# Side-chain replacements in a minibinder against Maturase K

Target, Maturase K from Obtectomera: MLANSLLLSILDYADASYPNLTKDQLNKLERLQNLAIRFIFCLRKFDHVSEFRLKLKWLPIRSRRNLHILSLLYCVLFNPKAPSYLKDKFEYIRNNMEELRASRSLMLKLPVHRTKFYAQSFTVQAIKLWNSLPLHKRKAESLSIFKKYVKDHYLKLETI

Starting minibinder: MSPESQQALMTNNIRAIRKIFEGMKTSDPEERARIYRQAIVFIDRAAKIIIEAGDDDPLEKHILKELFKTKRRLQ

Here is the predicted structure of the unmutated complex.
């Protein structure tokens, strides 16, 4: 398809441009991806695209963004060269028997405080996404393994 | 690149791809060529934003490469 490689490069750029894309722009990208899917598979305007997106192994736009957020969080938590001021924003759940079990599962505490602008929005969103992952994916041994686990996780959610 | 330029880049990229799909659905060759010329306007605007930014960013360079490749295919 004429536009396929340009579309993919735009999606890769959007993943890297996380702080500067609006919700409206993300929605427009989702609609553009759906238009591409409908064209590739000769679907009608209102046909459901989910199974065909899966055939291409494409993630929904929001899942692509979630994968990027989780990848950044993984680096903050496990890369020893990550700045300490970023590491300090995150704390594992720990204090009684239920919290000890959650701590062993690598779950993170949600901040109770009011949301600061961008930085706090990333922190809360990242923690919610992280805690929603199955334990074995949080325990991935490397960033590349983690990215594969998360992509496979989101692709499997498309089949439910 | 500034946040404003990033948003303008994304806006022009989206508009270009939408016009390409519109042209691909158009059977009349003269109308299709007209639609593709409109897509090229958006491609040229997007490319100008990257070039004027002058960043040494691999993702911006990759988009620029794909913009020129797509423009050649439309012509």
């Amino acid at each position: 398809m004429l536009a396929n490689s340009l579309l993919l490069s735009i999606l890769d750029y959007a993943d890297a441009s996380y702080p500067n894309l609006t919700k409206d722009q993300l929605n427009k990208l989702e609609r553009l991806q759906n238009l591409a899917i409908r064209f590739i598979f000769c679907l009608r305007k209102f046909d459901h695209v989910s199974e065909f997106r899966l055939k291409l192994k494409w993630l929904p736009i929001r899942s692509r963004r979630n994968l990027h957020i989780l990848s950044l969080l993984y680096c903050v938590l496990f890369n020893p060269k990550a700045p300490s001021y970023l590491k300090d924003k995150f704390e594992y759940i720990r204090n009684n028997m239920e919290e000890l079990r959650a701590s062993r599962s690598l779950m993170l505490k949600l901040p109770v405080h009011r949301t600061k602008f961008y930085a706090q929005s990333f922190t809360v969103q990242a923690i919610k996404l992280w805690n929603s992952l199955p334990l074995h994916k949080r325990k991935a041994e490397s960033l590349s393994i983690f990215k594969k686990y998360v992509k496979d996780h989101y692709l499997k959610l498309e089949t439910i | 690149m500034s946040p404003e330029s990033q948003q303008a880049l994304m806006t022009n990229n989206i508009r270009a791809i939408r016009k390409i799909f519109e042209g691909m659905k158009t059977s009349d060759p003269e109308e299709r060529a007209r639609i593709y010329r409109q897509a090229i306007v958006f491609i040229d605007r997007a490319a100008k934003i990257i070039i004027e930014a002058g960043d040494d960013d691999p993702l911006e360079k990759h988009i620029l490469k794909e913009l020129f490749k797509t423009k050649r295919r439309l012509q």

Every structure and binding outcome described here is a computed prediction, and none has been measured.

## 1. R18E+F21Y

Variant R18E+F21Y gains predicted affinity over the starting design and becomes the reference, the design on which the next mutant is built and judged. In binder helix 1, R18 only grazes target L32 and L35, whereas E18 packs against L32 and forms a salt bridge with target R31. Binder Y21 keeps the phenylalanine's contacts with target L35, A36 and F39, trades M1 for A3 and L32, and hydrogen-bonds to N4. Both the complementary charge and the added hydroxyl plausibly help, but this pair cannot apportion the credit.

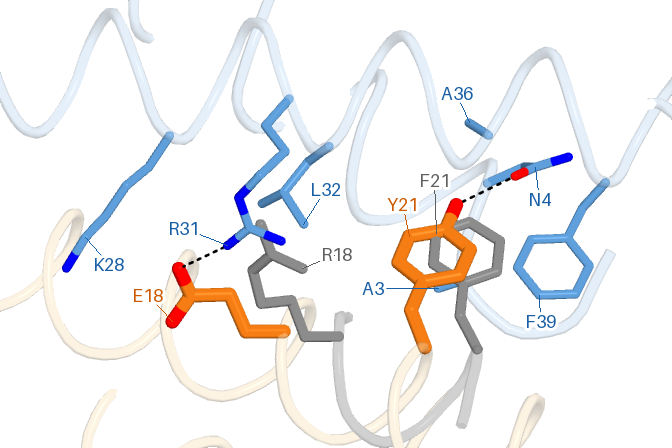
R18E+F21Y, with old side chains in gray, new ones in orange, and target residues, including N4, R31, L32 and F39, in blue. Each close-up shows one of several predicted models, with close polar atoms joined by dashes; some don't hold up in repeat predictions, and the text doesn't count them.

## 2. N13H

N13H likely disfavors complex formation, and the reference stands. In helix 1, asparagine rests against target I10, while histidine meets target Y13 and A14 in a shifted pose. Binder L9 and M10 both lose target Y13, settling against Y18 and Q25 respectively. The larger ring seems to find room at the expense of its neighbors' packing.

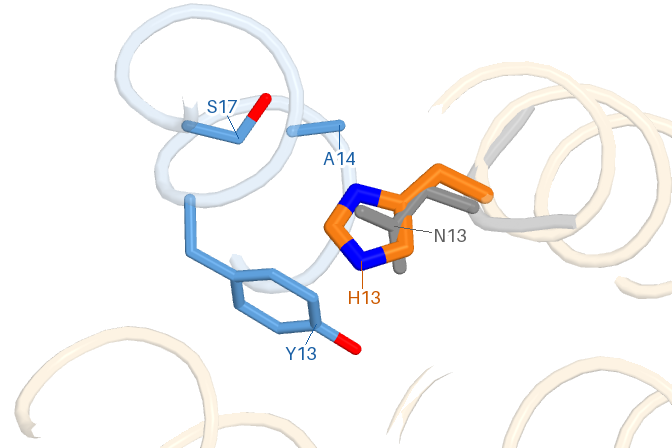
N13H near target Y13, A14 and S17, with the old binder superimposed on the new pose.

## 3. E66D

The E66D mutant should bind the target less avidly than the reference and is set aside. Binder E66, in helix 3, hydrogen-bonds to target S5 and lies against S5 and L6. Aspartate merely brushes target D12, and the binder sits differently. Since the charge is unchanged, the reach of glutamate's extra methylene group probably matters.

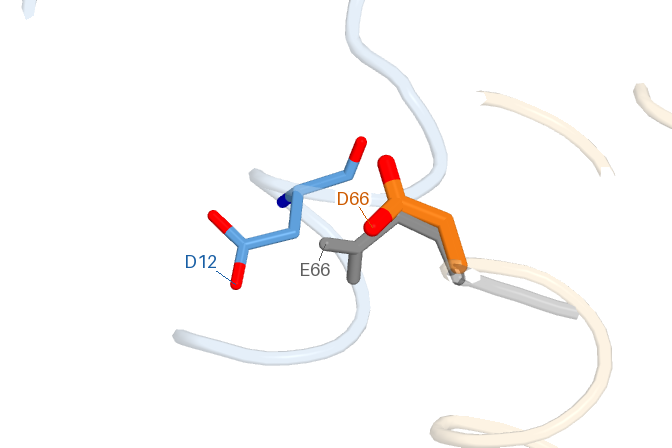
E66D near target D12, with the old binder superimposed on the new pose.

## 4. Y21H+K69L

Variant Y21H+K69L loses predicted affinity and is not kept. Of the tyrosine's partners on the target, histidine retains only L35. In helix 3, K69 has a marginal contact with target S5, and leucine has no lasting contact at all. The hydrogen bond from binder E66 to target S5 also disappears. A smaller, more polar ring may cover the hydrophobic patch poorly, although K69L could share responsibility.

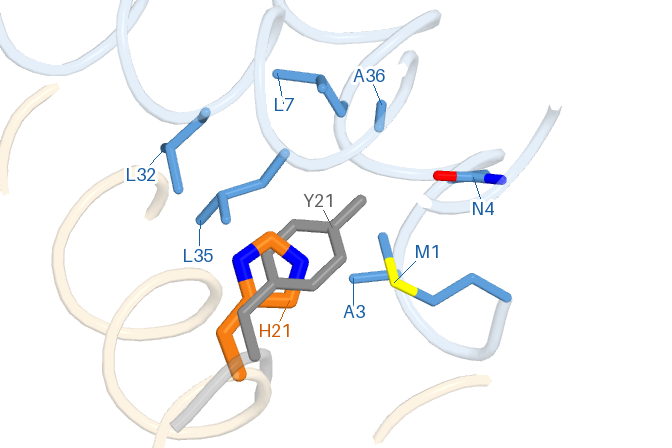
Y21H among target residues including A3, N4, L32, L35 and A36.

## 5. E18R

E18R likely disfavors complex formation strongly, so glutamate stays. Binder E18 pairs with target R31 and leans on L32; with arginine restored, the binder cannot be placed reliably. This reversal isolates the value of glutamate when Y21 is present, and suggests that an attraction to target R31 gives way to repulsion between like charges.

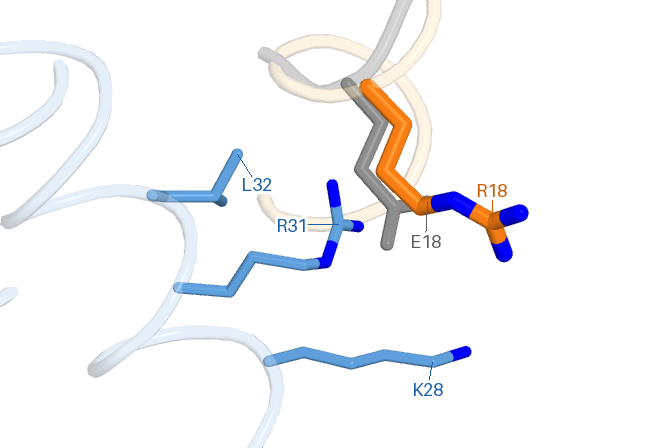
E18R near target K28, R31 and L32, with the mutant overlaid on the reference pose.

## 6. I14L

The I14L mutant should bind far less avidly than the reference and is dropped. Binder I14, in helix 1, fits against target Q25, K28 and L29, while the leucine mutant yields no dependable complex. The two side chains are isomers, so the position of the branch may be what counts, though no new contacts are available to confirm this.

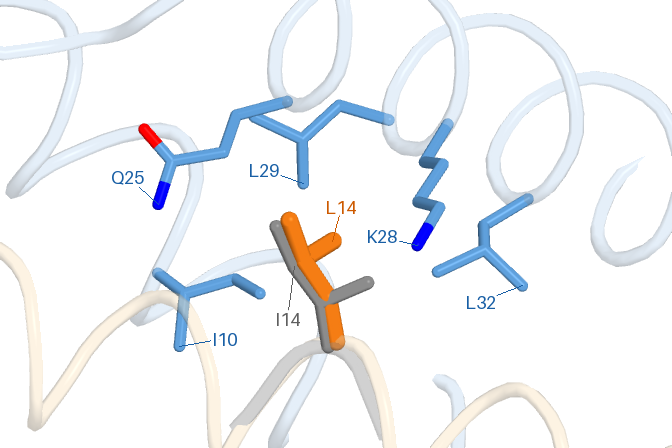
I14L overlaid on the reference pose, near target residues including Q25, K28 and L29.

## 7. Y21F+E60D

Variant Y21F+E60D shows a loss of predicted affinity, leaving the reference unchanged. Phenylalanine keeps target L35 and A36 but gives up A3, L32, F39 and the hydrogen bond to N4. In helix 3, the light touch of E60 on target Y13 vanishes with aspartate. The pose shifts, and binder I20 and M24 part from target L2. The result is consistent with a useful tyrosine hydroxyl, but does not separate it from the shortened acid.

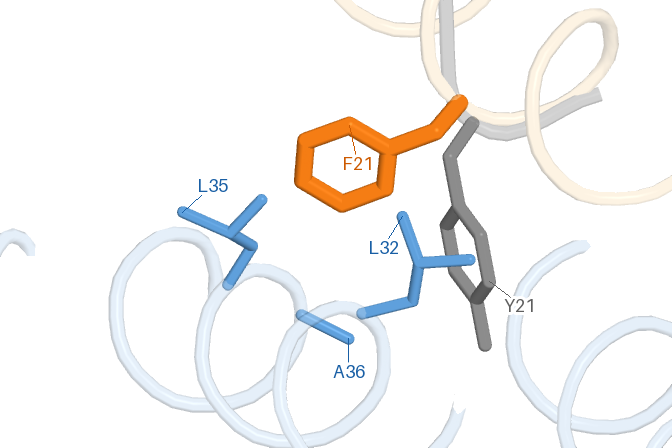
Y21F near target L32, L35 and A36, with the old binder superimposed on the new pose.

## 8. Q7E+Y21H

Q7E+Y21H likely disfavors complex formation by a wide margin, and neither replacement is retained. Binder Q7, in helix 1, hydrogen-bonds to target Q25 and the backbone of N20, while binder Y21 covers the patch around target L35. The mutant has no trustworthy pose. Glutamate lacks the amide's hydrogen-bond donor and histidine offers less nonpolar surface, so both ends of the helix may loosen together.

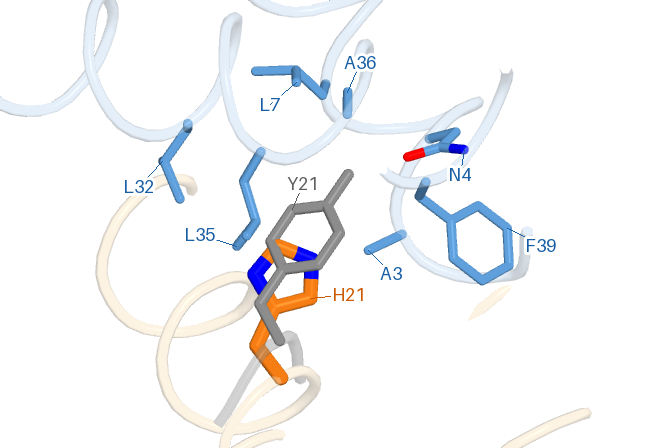
Y21H beside target residues including N4, L32, L35 and F39.

## 9. Q7S+M10F

The Q7S+M10F mutant should bind much less avidly than the reference and is discarded. Binder M10, a turn beyond Q7, nestles among target I10, Y13 and L21. After the replacements, no convincing binding mode emerges. Serine may be too short to reach target N20 and Q25, or a rigid phenyl ring may fail to fit where flexible methionine does.

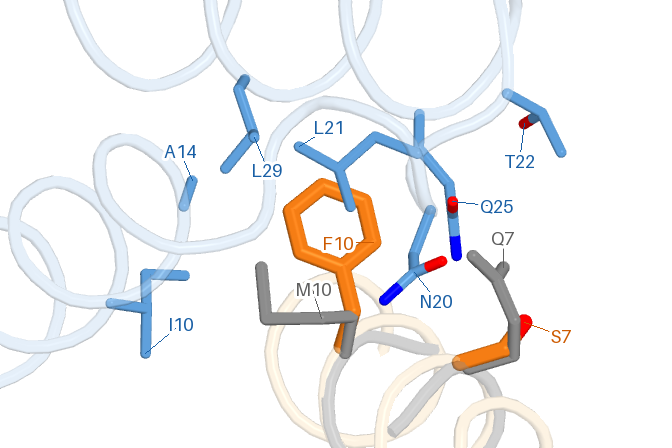
Q7S+M10F overlaid on the reference pose, near target residues including I10, N20, L21 and Q25.

## 10. I17Y

Variant I17Y suffers a large loss of predicted affinity and is not adopted. Binder I17, in helix 1, occupies an aliphatic cluster formed by target L6, L7, I10 and L32. With tyrosine, the binder's placement becomes uncertain. The cluster presumably accommodates neither the bulky ring nor its polar hydroxyl easily.

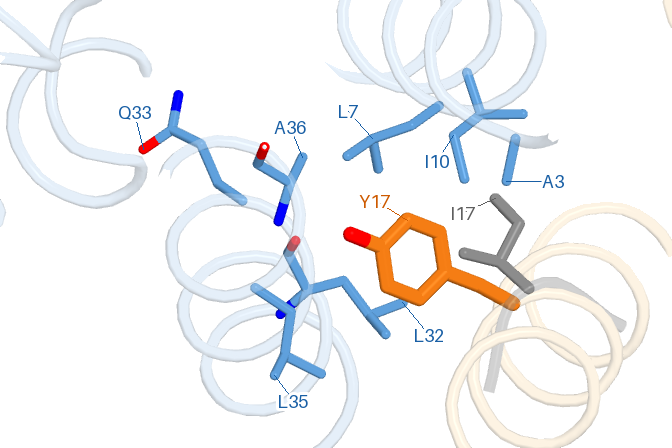
I17Y overlaid on the reference pose, near target residues including L7, I10 and L32.

## 11. M1L

M1L likely disfavors complex formation, so methionine remains. In the binder's N-terminal loop, M1 just skims target Y13, whereas leucine packs against target Y18. These contacts do not explain the decline.

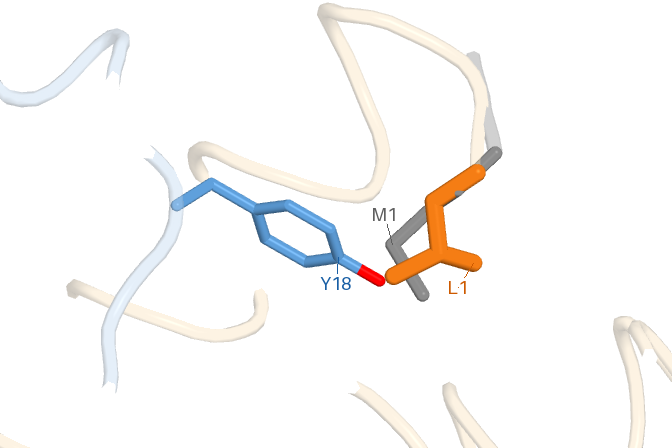
M1L near target Y18, with the old binder superimposed on the new pose.

## 12. L67F

The L67F mutant should bind far less avidly than the reference and goes no further. Binder L67, in helix 3, meets target L6, and the phenylalanine mutant cannot be positioned with confidence. Binder I17 and E66 also surround that target leucine, so there may be little space for an aromatic ring.

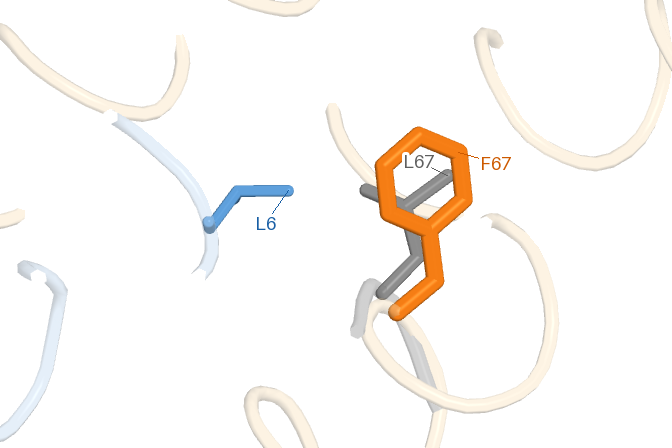
L67F near target L6, with the mutant overlaid on the reference pose.

## 13. R73T

Variant R73T brings a steep fall in predicted affinity, and arginine is kept. Near the end of helix 3, binder R73 lies against target L2; the threonine mutant has no reliable pose. Arginine's long chain supplies packing surface as well as charge. Threonine's short reach or lower helix propensity could account for the loss.

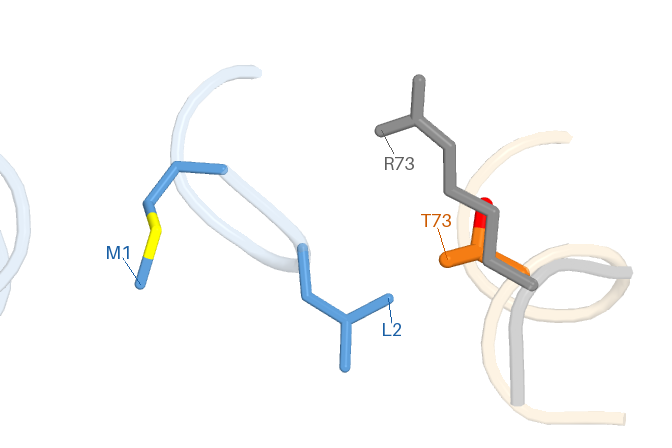
R73T near target M1 and L2, with the mutant overlaid on the reference pose.

## 14. E60W

E60W likely disfavors complex formation and is left behind. Binder E60 makes only glancing contact with target Y13, and tryptophan, in a different pose, makes similarly faint contact with target P19. The large indole apparently finds no surface to cover.

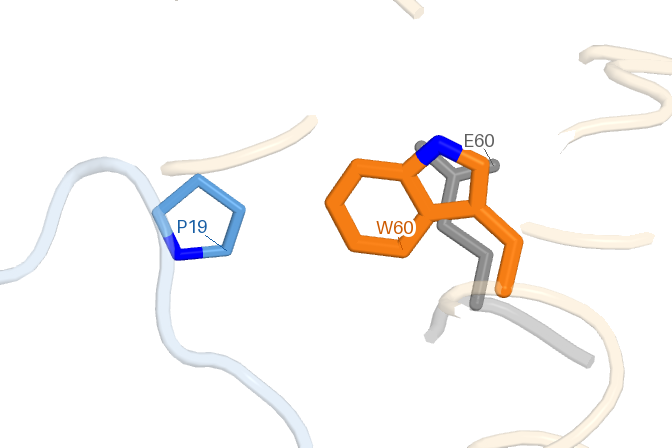
E60W near target P19, with the old binder superimposed on the new pose.

## 15. I17L

The I17L mutant should bind the target more avidly than the reference, and takes its place. Leucine touches the same target residues as isoleucine: L6, L7, I10 and L32. Elsewhere, binder T11 loses a hydrogen bond to target Q25, so the contacts alone do not explain the gain. Leucine may fit more comfortably or better support the helix, while avoiding tyrosine's bulk and polarity.

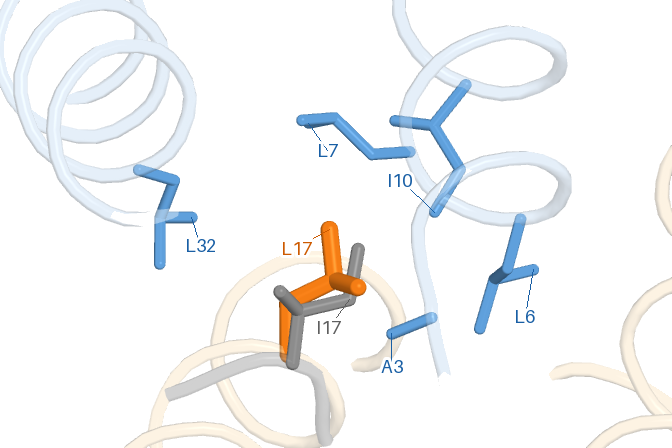
I17L among target A3, L6, L7, I10 and L32.

## 16. I63L

Variant I63L gains predicted affinity and becomes the reference. In helix 3, leucine preserves isoleucine's contacts with target S9 and Y13 and also reaches I10. Binder H62 exchanges packing against target S9 for a hydrogen bond, and binder M10 adds target L29, although binder L59 leaves target Y13. Moving the branch outward appears to seat this side chain better on the hydrophobic surface.

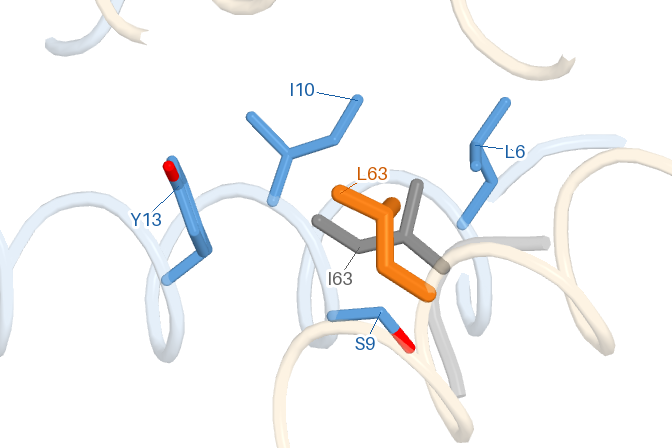
I63L among target L6, S9, I10 and Y13.

## 17. M10V+I14M

M10V+I14M likely disfavors complex formation severely and is not carried forward. Binder M10 packs against target I10, Y13, L21 and L29, whereas valine scarcely reaches Y13 and Q25. Binder M14 keeps target K28 and L29 but swaps Q25 for L32. Binder Q6 and Q7 lose their hydrogen bonds to target N20, and binder Y36 loses target L2. An underfilled site at position 10 is a plausible cause, though I14M may contribute.

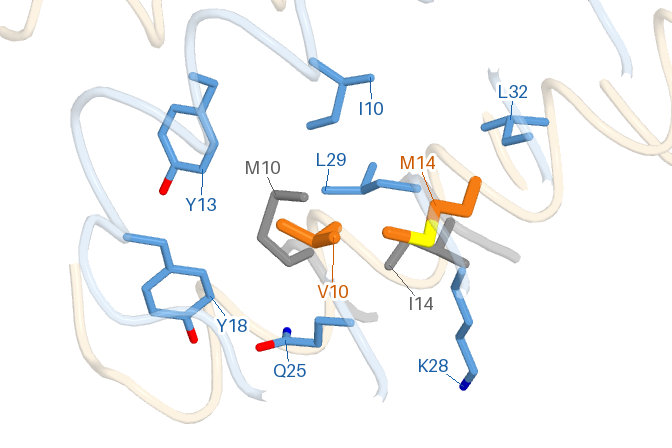
M10V+I14M among target residues including Y13, Q25, K28, L29 and L32.

## What the target asks of a binder

The best design is R18E+F21Y+I17L+I63L, which has a confidently modelled interface and is predicted to bind far better than the start.

Its sequence: MSPESQQALMTNNIRALEKIYEGMKTSDPEERARIYRQAIVFIDRAAKIIIEAGDDDPLEKHLLKELFKTKRRLQ

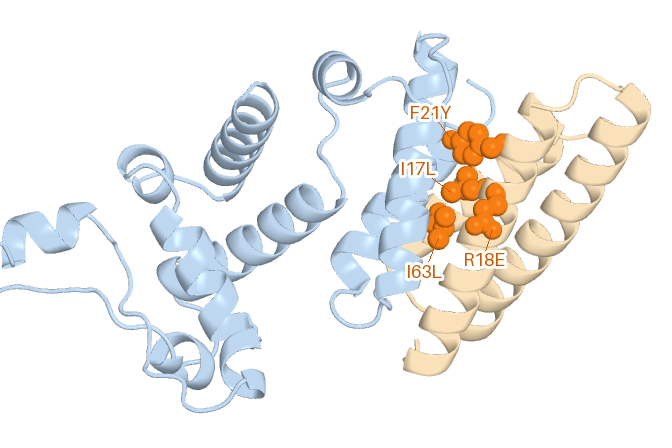
The whole final complex, with the target in pale blue, the binder in pale orange, and side chains that differ from the start as orange spheres.

The predictions favor a closely fitted hydrophobic face on binder helices 1 and 3. They prefer flexible methionine at 10, isoleucine at 14, and leucines at 17, 63 and 67 along the target helix bearing L6, I10 and Y13. Shape must be judged site by site, since replacing isoleucine with leucine is favored at 17 and 63 but strongly disfavored at 14.

Around this core, they favor tyrosine at 21, over target L32, L35, A36 and F39, and glutamate at 18. However, the hydrogen bond to target N4 and the salt bridge to R31 seen earlier are not among the final contacts. Binder Q6 and Q7 supply hydrogen bonds around target N20, and binder H62 and E66 do so at target S9 and S5. Binder N13 rests on target I10, and binder R73 both packs against target L2 and bonds to its backbone.

The predictions discourage rings at binder positions 13, 17, 60 and 67, arginine at 18, and shorter side chains at 66 and 73. Departures from Q7, M10 and Y21 also fare poorly, though each is tested only alongside another replacement.